# A nanobody against a bacterial nucleotidyltransferase domain: trial notes

The surface in question is a greasy patch on a small bacterial protein, a Polymerase beta nucleotidyltransferase domain-containing protein. Isoleucines and leucines from neighbouring strands and a helix form its middle, the flexible start of the chain runs along one side, and a few charged residues sit around it. The binder is a nanobody, which reaches the patch with its three variable loops, CDR1, CDR2 and CDR3.

Target sequence: MQIRERDLKILQAIFSRFASVRRVLLFGSRATGTARRASDIDLAVVAPEMSPSEWTELAEQVEESSIIYRIDLVRLDTLPEGTLKEYILREGIPIYQAGES

Starting nanobody sequence: QVQLVESGGGLVQPGGRLRLSCAASGFTGIIIAMQWYRQSPGTERELVAAIYSVVGRTDYGDSVKGRFTISRDNAKTTVYLEMNSLKPEDTATYYCSAVDLRNRYWGRGTQVTVSS

In silico complex, binder last:
Amino acid sequence: MQIRERDLKILQAIFSRFASVRRVLLFGSRATGTARRASDIDLAVVAPEMSPSEWTELAEQVEESSIIYRIDLVRLDTLPEGTLKEYILREGIPIYQAGES
Amino acid sequence: QVQLVESGGGLVQPGGRLRLSCAASGFTGIIIAMQWYRQSPGTERELVAAIYSVVGRTDYGDSVKGRFTISRDNAKTTVYLEMNSLKPEDTATYYCSAVDLRNRYWGRGTQVTVSS
């Protein structure tokens, strides 16, 4: 099952409302395509200056969107140093960038 | 049904060149990345090059920067890997990968052997 271009555009529009979002990376073992978890899409948000209230608002907008797939948002900046954070930084696939390279 | 078909591998001398191709078909959604990976026996698969089409960026593994170039045919869903100044260390099976927001797809791989 392939995600629609419409769903990608919805996500990008939501992220663009938050000036504090710098990048969003698609990650997880979904690359193998067979393992199922509680989420269908795993996204890591790079937003070092985002406040907790902004984070809550972002998560609510994603949850309330018309996207039918379950989306799990992880805040990369607050992940502990370790294997998962290193994996996301190495293997994560950018789907949004706030105009900075 | 999603298919990725690699071609262009072979035997080449050190310092030589090869061009790999990956033809993607059967995608009904958006492809957000196309990538080349490689793997030698007894090692983990490593990222060689990527095109991140949504954000318009390319990326390369450290060991191939300056020698390999990834590109895409805008008229087709084909991605290429131009490999220059090949070294014995580049010997591996090269795999094409395509990614959408939910799934990653793999080709069957093509062998590249760099040997005298």

Residues are numbered sequentially along each chain, not by an antibody scheme. Every structure and ranking here is computed; nothing has been tested at the bench.

In the starting model, CDR3 centres on the binder's Leu101, which packs against the target's Ile3, Leu8, Leu26, Ile41 and Ile95. Beside it, the binder's Arg102 forms a salt bridge with the target's Asp40. CDR2 lays Tyr52, Val54 and Val55 along the target strand from Ile93 to Tyr96, with Val54 also touching Leu8. CDR1 places Ile30 against the target's Glu5 and Leu8, Ile32 against Leu26 and Ile93, and Thr28 beside Gln2.

## Trial 1: positions 28, 103 and 105

The edits are threonine 28 to leucine in CDR1, and asparagine 103 to tryptophan and tyrosine 105 to valine in CDR3. Computed binding is essentially unchanged, so the starting design stays the best design so far.

Thr28 hydrogen-bonds to the target's Gln2 through both its backbone and its side chain; Leu28 only grazes Gln2 and Arg4. Trp103 finds the target's Arg36, where Asn103 had little more than a touch of Met1. Tyr105 had only a light contact with Gln2, and Val105 has none that lasts. The binder's Arg102 also loses its salt bridge with Asp40. The new tryptophan contact may offset some of these losses, but the trial can't separate the three edits.

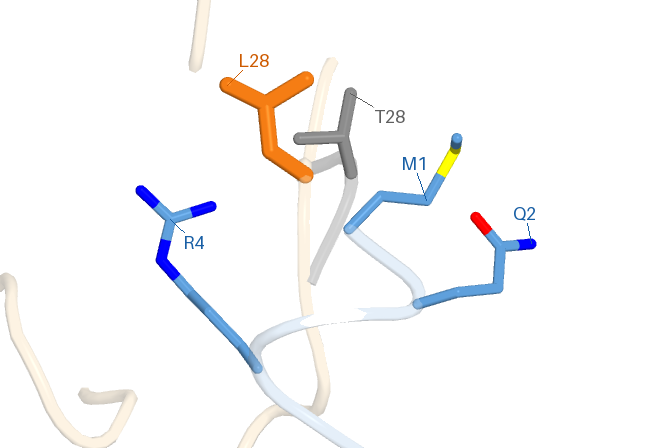
Threonine 28 to leucine, with the old side chain gray, the new one orange and the target's Met1, Gln2 and Arg4 blue. The close-ups each come from a single predicted structure, whose polar contacts are dashed; a bond that most other predictions lack is treated as absent in the text.

## Trial 2: positions 29 and 102

The edits are glycine 29 to serine in CDR1 and arginine 102 to serine in CDR3. The variant ranks higher and becomes the best design so far.

Arg102 had reached the target's Asp40, Ile41 and Tyr69, with a salt bridge to Asp40. Ser102 gives all that up, and its side chain hydrogen-bonds to the backbone of Ile3 instead. Gly29 loses its backbone hydrogen bond to Gln2, and Ser29 makes no steady contact yet. Elsewhere, the binder's Val55 extends to Gln97, and Arg104 gains contacts with Ala31 and Thr32. The gain comes despite a lost salt bridge, perhaps because a small, neutral side chain is easier to bury here than a charged one. Neither edit is isolated.

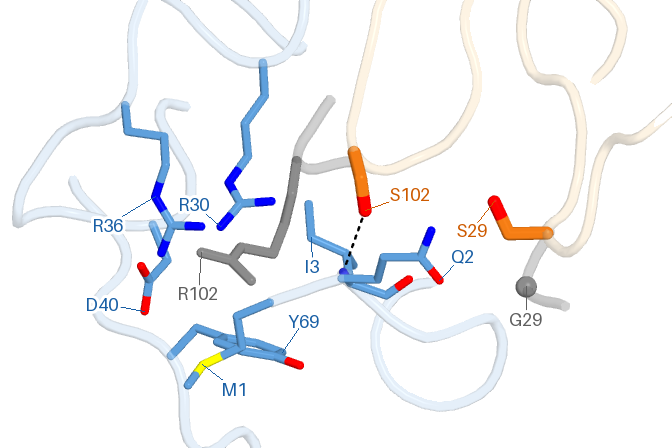
Arginine 102 to serine and glycine 29 to serine, near the target's Met1, Gln2, Ile3, Arg30, Arg36, Asp40 and Tyr69.

## Trial 3: positions 52 and 55

The edits, both in CDR2, are tyrosine 52 to isoleucine and valine 55 to alanine. This pair is predicted to impair binding severely, and the best design so far is kept.

Tyr52 packs against the target's Ile93 and Pro94, while Val55 covers Pro94, Ile95, Tyr96 and Gln97. For the variant, the model settles on no trustworthy placement, so there are no new contacts to compare. Alanine is smaller than valine and would probably cover less of the strand, but the isoleucine could equally be at fault.

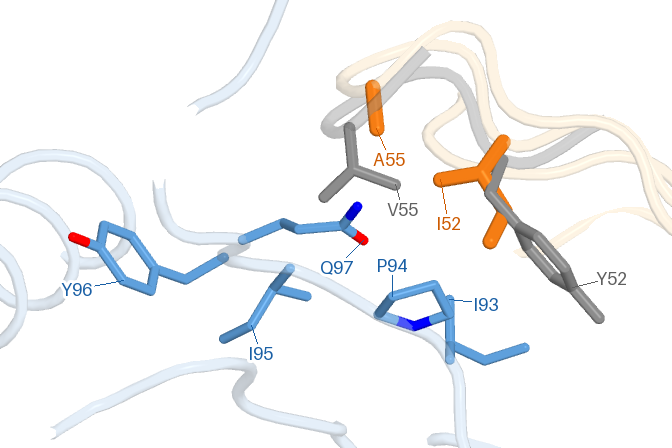
Valine 55 to alanine and tyrosine 52 to isoleucine, laid onto the earlier design's pose, with the target's Ile93, Pro94, Ile95, Tyr96 and Gln97.

## Trial 4: positions 32, 101 and 103

The edits are isoleucine 32 to leucine in CDR1, and leucine 101 to phenylalanine and asparagine 103 to glycine in CDR3. Computed binding goes up, and this variant is carried forward.

In the preceding model Leu101 had shifted to the target's Ile3 and Arg4. Phe101 returns to the middle of the patch, packing on Ile3, Leu8, Leu26, Ile41 and Ile95. Leu32 touches Leu26 and Ile95 where Ile32 had Ile93. Asn103 only brushed Arg30, and Gly103 makes no steady contact. The binder's Ser102 now hydrogen-bonds to the backbone of Met1, while Arg104 loses Ala31 and Thr32. The large aromatic ring probably fills the greasy centre well, though the three edits arrive together.

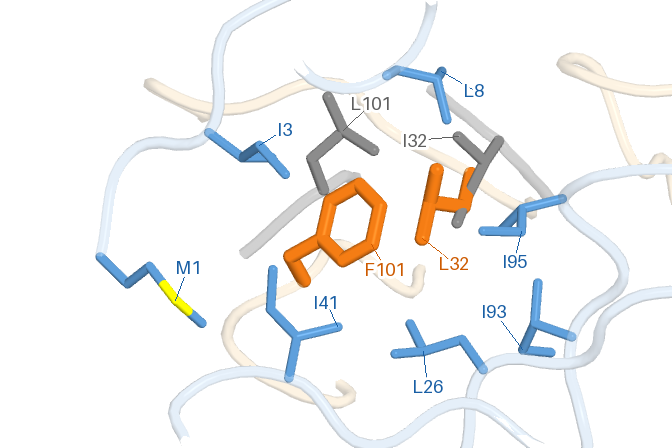
Leucine 101 to phenylalanine and isoleucine 32 to leucine, with the target's Met1, Ile3, Leu8, Leu26, Ile41, Ile93 and Ile95.

## Trial 5: positions 52, 101 and 102

The edits are tyrosine 52 to leucine in CDR2, and phenylalanine 101 to proline and serine 102 to threonine in CDR3. The variant ranks far lower and is set aside.

Before the change, Tyr52 lies on Ile93 and Pro94, Phe101 fills the central patch, and Ser102 hydrogen-bonds to Met1's backbone. Afterwards no reliable arrangement emerges. Proline is much smaller than phenylalanine and would likely leave the centre poorly filled, but the other two edits may contribute.

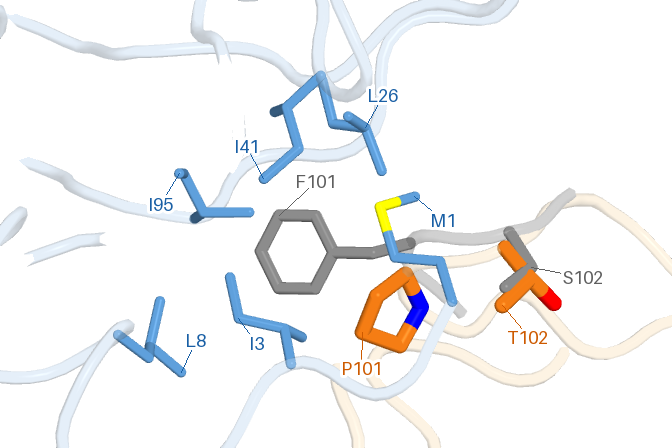
Phenylalanine 101 to proline and serine 102 to threonine, laid onto the earlier design's pose, with the target's Met1, Ile3, Leu8, Leu26, Ile41 and Ile95.

## Trial 6: positions 30 and 55

The edits are isoleucine 30 to threonine in CDR1 and valine 55 to leucine in CDR2. Binding is predicted to be much weaker, and the best design so far does not change.

Ile30 touches the target's Glu5 and Leu8; Thr30 keeps only Leu8. Val55 sits over Pro94, Ile95 and Tyr96, whereas Leu55 ends up on Gln97 and Glu100. Its neighbour Val54 also loses Leu8. Leucine's extra bulk may not fit where valine sat, though the share owed to Thr30 is unknown.

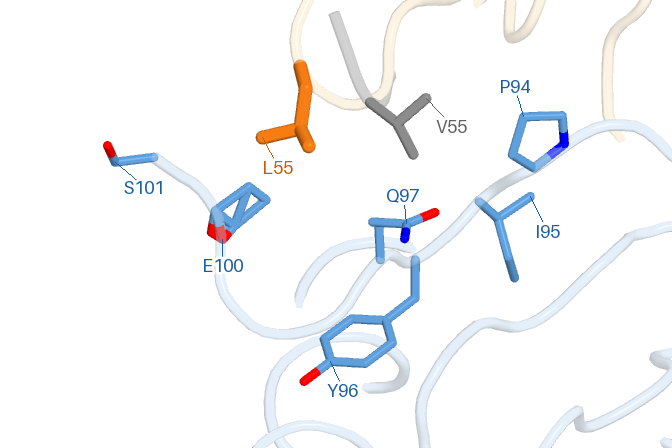
Valine 55 to leucine, with the target's Pro94, Ile95, Tyr96, Gln97, Glu100 and Ser101.

## Trial 7: positions 29, 52 and 55

The edits are serine 29 to glycine in CDR1, and tyrosine 52 to glycine and valine 55 to isoleucine in CDR2. Computed binding drops sharply, and the variant is not adopted.

By this point Ser29 has a role: its side chain hydrogen-bonds to the backbone of the target's Ile3. Tyr52 covers Ile93 and Pro94, and Val55 covers Pro94 through Tyr96. The model gives the variant no dependable pose. Glycine has no side chain, so two of these contacts could not be remade, which may explain much of the fall; the effect of Ile55 can't be read separately.

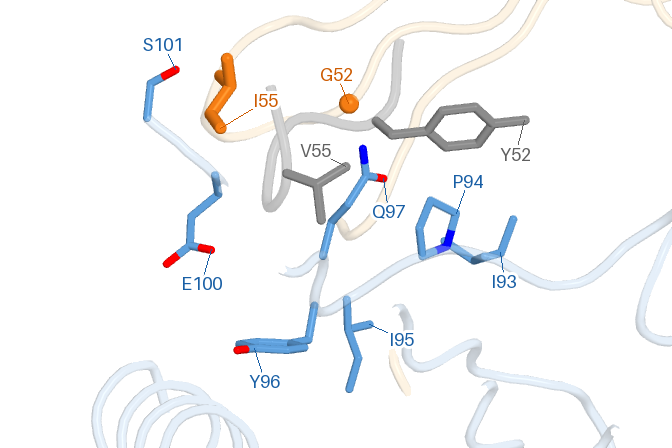
Valine 55 to isoleucine and tyrosine 52 to glycine, laid onto the earlier design's pose, with the target's Ile93, Pro94, Ile95, Tyr96, Gln97, Glu100 and Ser101.

## Trial 8: positions 30, 54 and 102

The edits are isoleucine 30 to phenylalanine in CDR1, valine 54 to leucine in CDR2 and serine 102 to valine in CDR3. The variant ranks lower, and the best design so far stands.

Leu54 keeps Val54's contacts with the target's Leu8 and Ile95. Phe30 holds Leu8 but drops Glu5. Val102 merely skims Met1, Arg30 and Ala35, where Ser102 had hydrogen-bonded to Met1's backbone, and the binder's Leu32 comes away from Ile95. Valine's side chain cannot hydrogen-bond, so that loss is a plausible part of the decline.

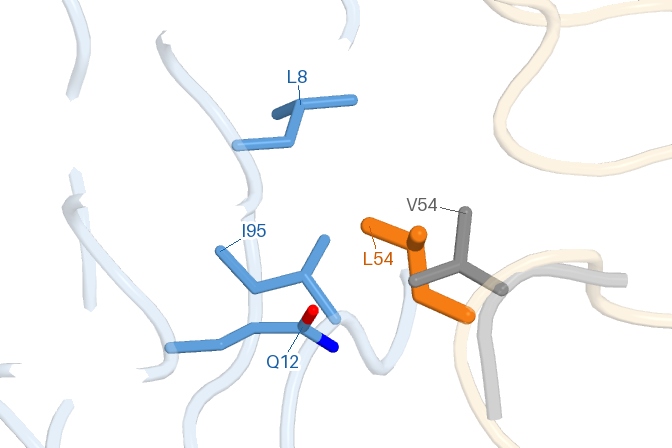
Valine 54 to leucine, with the target's Leu8, Gln12 and Ile95.

## Trial 9: positions 29 and 54

The edits are serine 29 to tyrosine in CDR1 and valine 54 to proline in CDR2. The pair ranks far below the best design so far, which is retained.

Ser29 had bonded to Ile3's backbone, and Val54 had packed between the target's Leu8 and Ile95. Neither replacement is placed with any confidence. Proline restricts the backbone, which may disturb CDR2, but the much larger tyrosine is an equally open suspect.

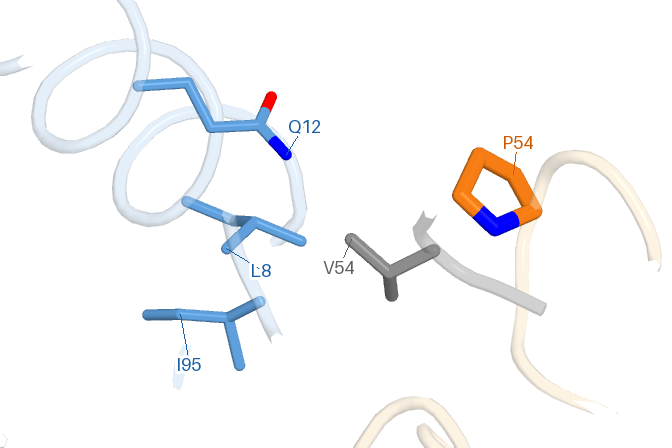
Valine 54 to proline, laid onto the earlier design's pose, with the target's Leu8, Gln12 and Ile95.

## Trial 10: positions 101 and 104

The edits, both in CDR3, are phenylalanine 101 to lysine and arginine 104 to isoleucine. They are predicted to impair binding greatly, and neither is kept.

Phe101 occupies the patch formed by Ile3, Leu8, Leu26, Ile41 and Ile95, and Arg104 makes a salt bridge with the target's Glu91. The variant has no believable pose. Lysine would bring a positive charge to a greasy site, and isoleucine cannot pair with Glu91; both probably count against the design, in unknown proportion.

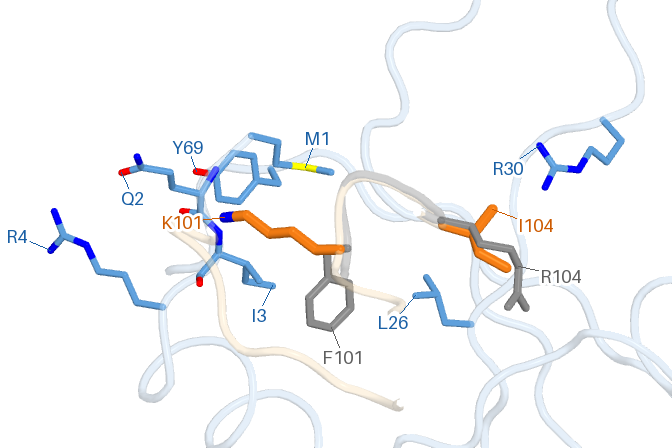
Phenylalanine 101 to lysine and arginine 104 to isoleucine, laid onto the earlier design's pose, with the target's Met1, Gln2, Ile3, Arg4, Leu26, Arg30 and Tyr69.

## Trial 11: positions 54 and 101

The edits are valine 54 to isoleucine in CDR2 and phenylalanine 101 to valine in CDR3. Computed binding goes down by a large margin, leaving the best design so far in place.

Val101 touches only Ile3 out of all that Phe101 covered. Ile54 keeps Ile95 but loses Leu8. The binder's Leu32 also leaves Ile95, and Ser102 loses its hydrogen bond to Met1's backbone. Valine is greasy but small, so it probably cannot fill the space the ring did; Ile54 may add to the harm.

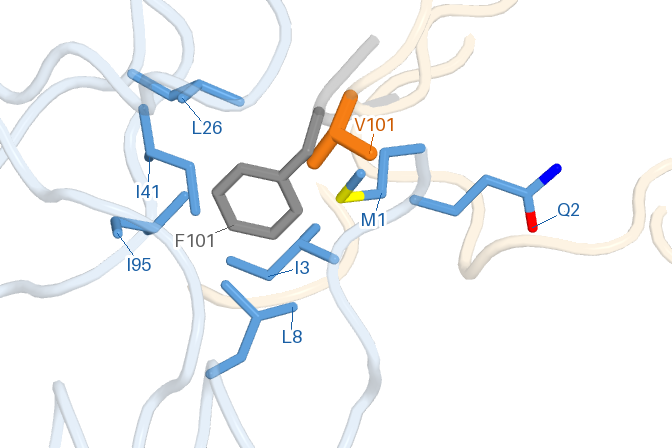
Phenylalanine 101 to valine, with the target's Met1, Gln2, Ile3, Leu8, Leu26, Ile41 and Ile95.

## Trial 12: positions 29, 52 and 101

The edits are serine 29 to valine in CDR1, tyrosine 52 to tryptophan in CDR2 and phenylalanine 101 to isoleucine in CDR3. This variant ranks far lower and goes no further.

The contacts at stake are Ser29's hydrogen bond to Ile3's backbone, Tyr52's packing on Ile93 and Pro94, and Phe101's hold on the central patch. None can be traced in the variant, whose pose is unreliable. Valine cannot replace the serine's hydrogen bond, which may be one cause among three.

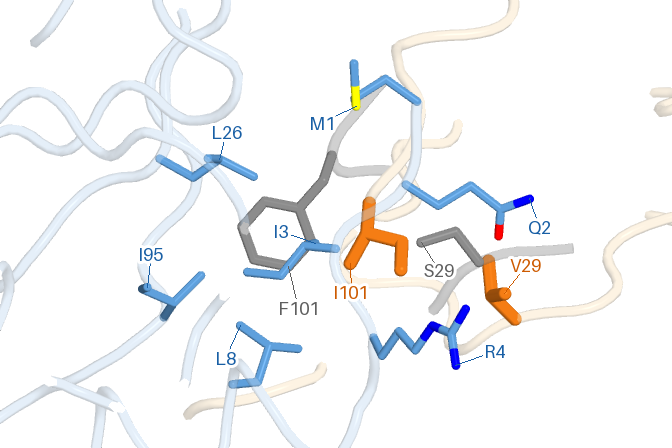
Phenylalanine 101 to isoleucine and serine 29 to valine, with the target's Met1, Gln2, Ile3, Arg4, Leu8, Leu26 and Ile95.

## Trial 13: positions 57 and 104

The edits are arginine 57 to leucine in CDR2 and arginine 104 to tryptophan in CDR3. The variant ranks lower, so both arginines remain.

Arg57 hydrogen-bonds to the target's Gln97 but lies close to Arg23, a like charge. Leu57 removes that clash of charges and still packs on Gln97. Trp104 packs on Ile93 but gives up Arg104's salt bridge with Glu91. Losing that charge pairing may outweigh the rest, though the edits were not tried apart.

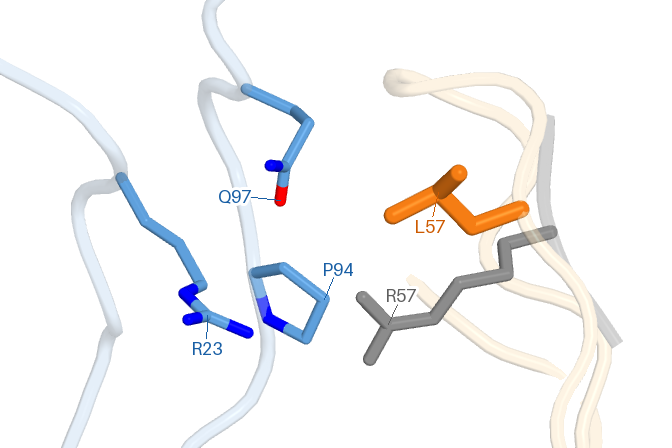
Arginine 57 to leucine, with the target's Arg23, Pro94 and Gln97.

## Trial 14: positions 52, 57 and 58

The edits, all in CDR2, are tyrosine 52 to asparagine, arginine 57 to glutamine and threonine 58 to isoleucine. The variant ranks higher and becomes the best design so far.

Tyr52's packing on Ile93 and Pro94 gives way to a hydrogen bond from Asn52's side chain to the backbone of Pro94. Gln57 only skims Pro94 and Gln97, but no longer sets a positive charge near Arg23. Position 58 has no steady contact before or after. In CDR1, the side chains of Thr28 and Ser29 now hydrogen-bond to Met1's backbone, and Ser29 packs on Ile3. Against that, Ile30 loses Leu8, Ala33 loses Ile93 and Ser102 loses its bond to Met1. The new polar contacts may account for the gain, but no single edit can claim it.

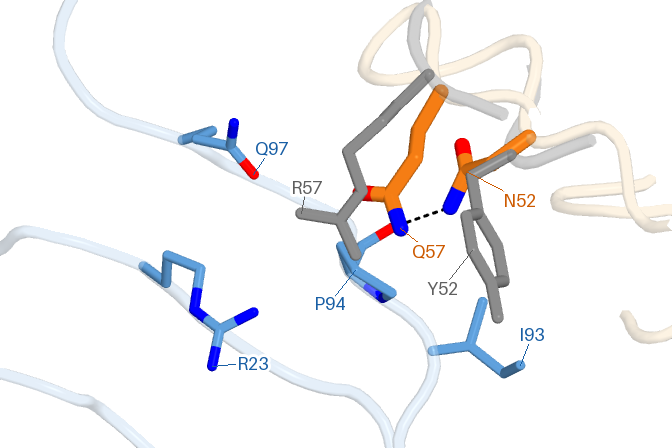
Tyrosine 52 to asparagine and arginine 57 to glutamine, with the target's Arg23, Ile93, Pro94 and Gln97.

## Trial 15: positions 29 and 55

The edits are serine 29 to glutamine in CDR1 and valine 55 to alanine in CDR2. Binding is predicted to suffer badly, and the best design so far is unchanged.

Ser29 hydrogen-bonds to the backbones of Met1 and Ile3 and packs on Ile3; Val55 covers the strand from Pro94 to Gln97. The variant yields no pose worth reading. Glutamine is polar like serine but longer, and alanine is shorter than valine, so a misfit in size at either place is a reasonable guess.

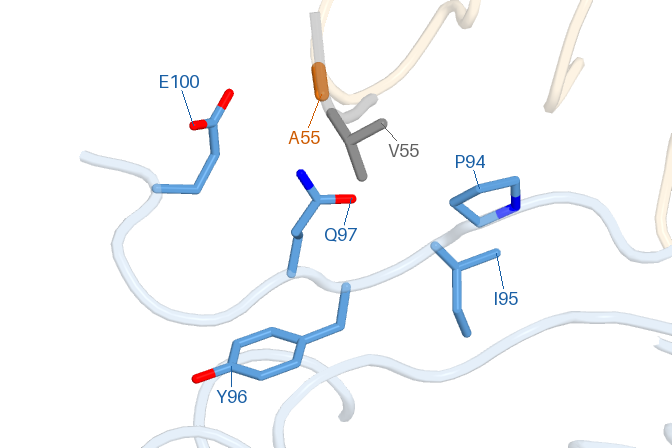
Valine 55 to alanine, laid onto the earlier design's pose, with the target's Pro94, Ile95, Tyr96, Gln97 and Glu100.

## Trial 16: positions 28, 30 and 102

The edits are threonine 28 to glycine and isoleucine 30 to valine in CDR1, and serine 102 to proline in CDR3. Computed binding falls steeply, and the best design so far is kept.

Gly28 cannot make the hydrogen bond that Thr28's side chain gave to Met1's backbone. Ile30 had paired backbone to backbone with Ile3 and packed on Arg4 and Glu5; Val30 packs on Leu8 instead. Position 102 merely grazes Met1 either way. Ser29, though unedited, loses its contacts with Met1 and Ile3. New contacts from Leu32 to Ile3 and Ile93, and from Asp100 to Gln2, do not make up for this. The weakened hold on the start of the target chain is the likeliest reason.

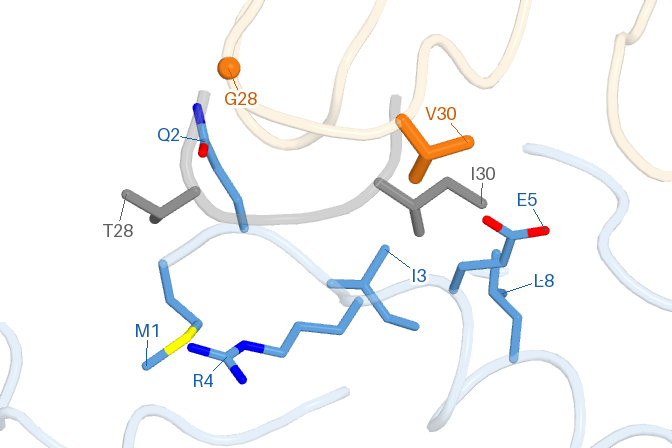
Isoleucine 30 to valine and threonine 28 to glycine, with the target's Met1, Gln2, Ile3, Arg4, Glu5 and Leu8.

## The overall best

The best design overall is the one from trial 14. It ranks far above the starting design, and its modelled interface is held with moderate confidence. It differs from the start by Ser29, Leu32, Asn52, Gln57, Ile58, Phe101, Ser102 and Gly103.

Final nanobody sequence: QVQLVESGGGLVQPGGRLRLSCAASGFTSIILAMQWYRQSPGTERELVAAINSVVGQIDYGDSVKGRFTISRDNAKTTVYLEMNSLKPEDTATYYCSAVDFSGRYWGRGTQVTVSS

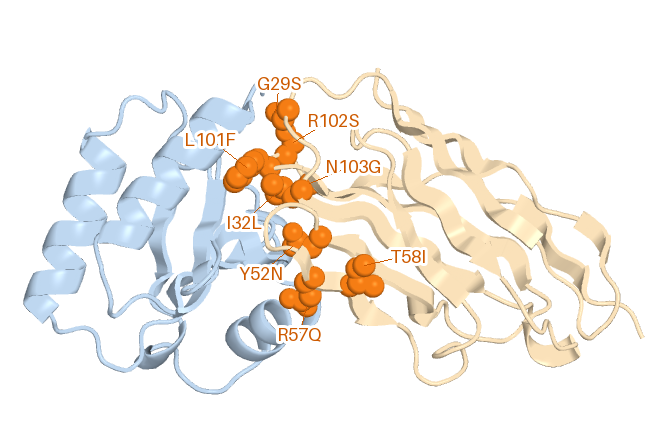
The whole final complex, with the target pale blue, the binder pale orange and the side chains that differ from the start shown as orange spheres.

## What this target wants from a binder

The predictions favor a large aromatic side chain at position 101, set into the patch of Ile3, Leu8, Leu26, Ile41 and Ile95. Phenylalanine arrived with a gain, while proline, lysine, valine and isoleucine each appeared in a variant that fell far, always alongside other edits.

Along the target's strand from Pro94 to Gln97, they favor valine at 55, since alanine, leucine and isoleucine all came with large losses. Valine also looks best at 54, though leucine there kept its contacts and its variant fell less. Position 52 is less simple: asparagine came with a gain, whereas isoleucine, leucine, glycine and tryptophan did not.

Against the start of the target chain, small polar side chains seem to suit. Serine at 29 is favored over glycine, tyrosine, valine and glutamine, and threonine at 28 is worth keeping, although leucine there came at no clear cost in the starting design. Isoleucine at 30 outlasted threonine, phenylalanine and valine. Serine at 102 came in with a gain, and no replacement for it did.

Charge needs care. Arg104, opposite Glu91, is best left alone, while a positive charge at 57, near Arg23, appears dispensable. What to avoid, then, is charge in the greasy centre, undersized side chains at 101, and changes of size at 55. Because every trial combined edits, these remain leanings of the model, each worth testing alone.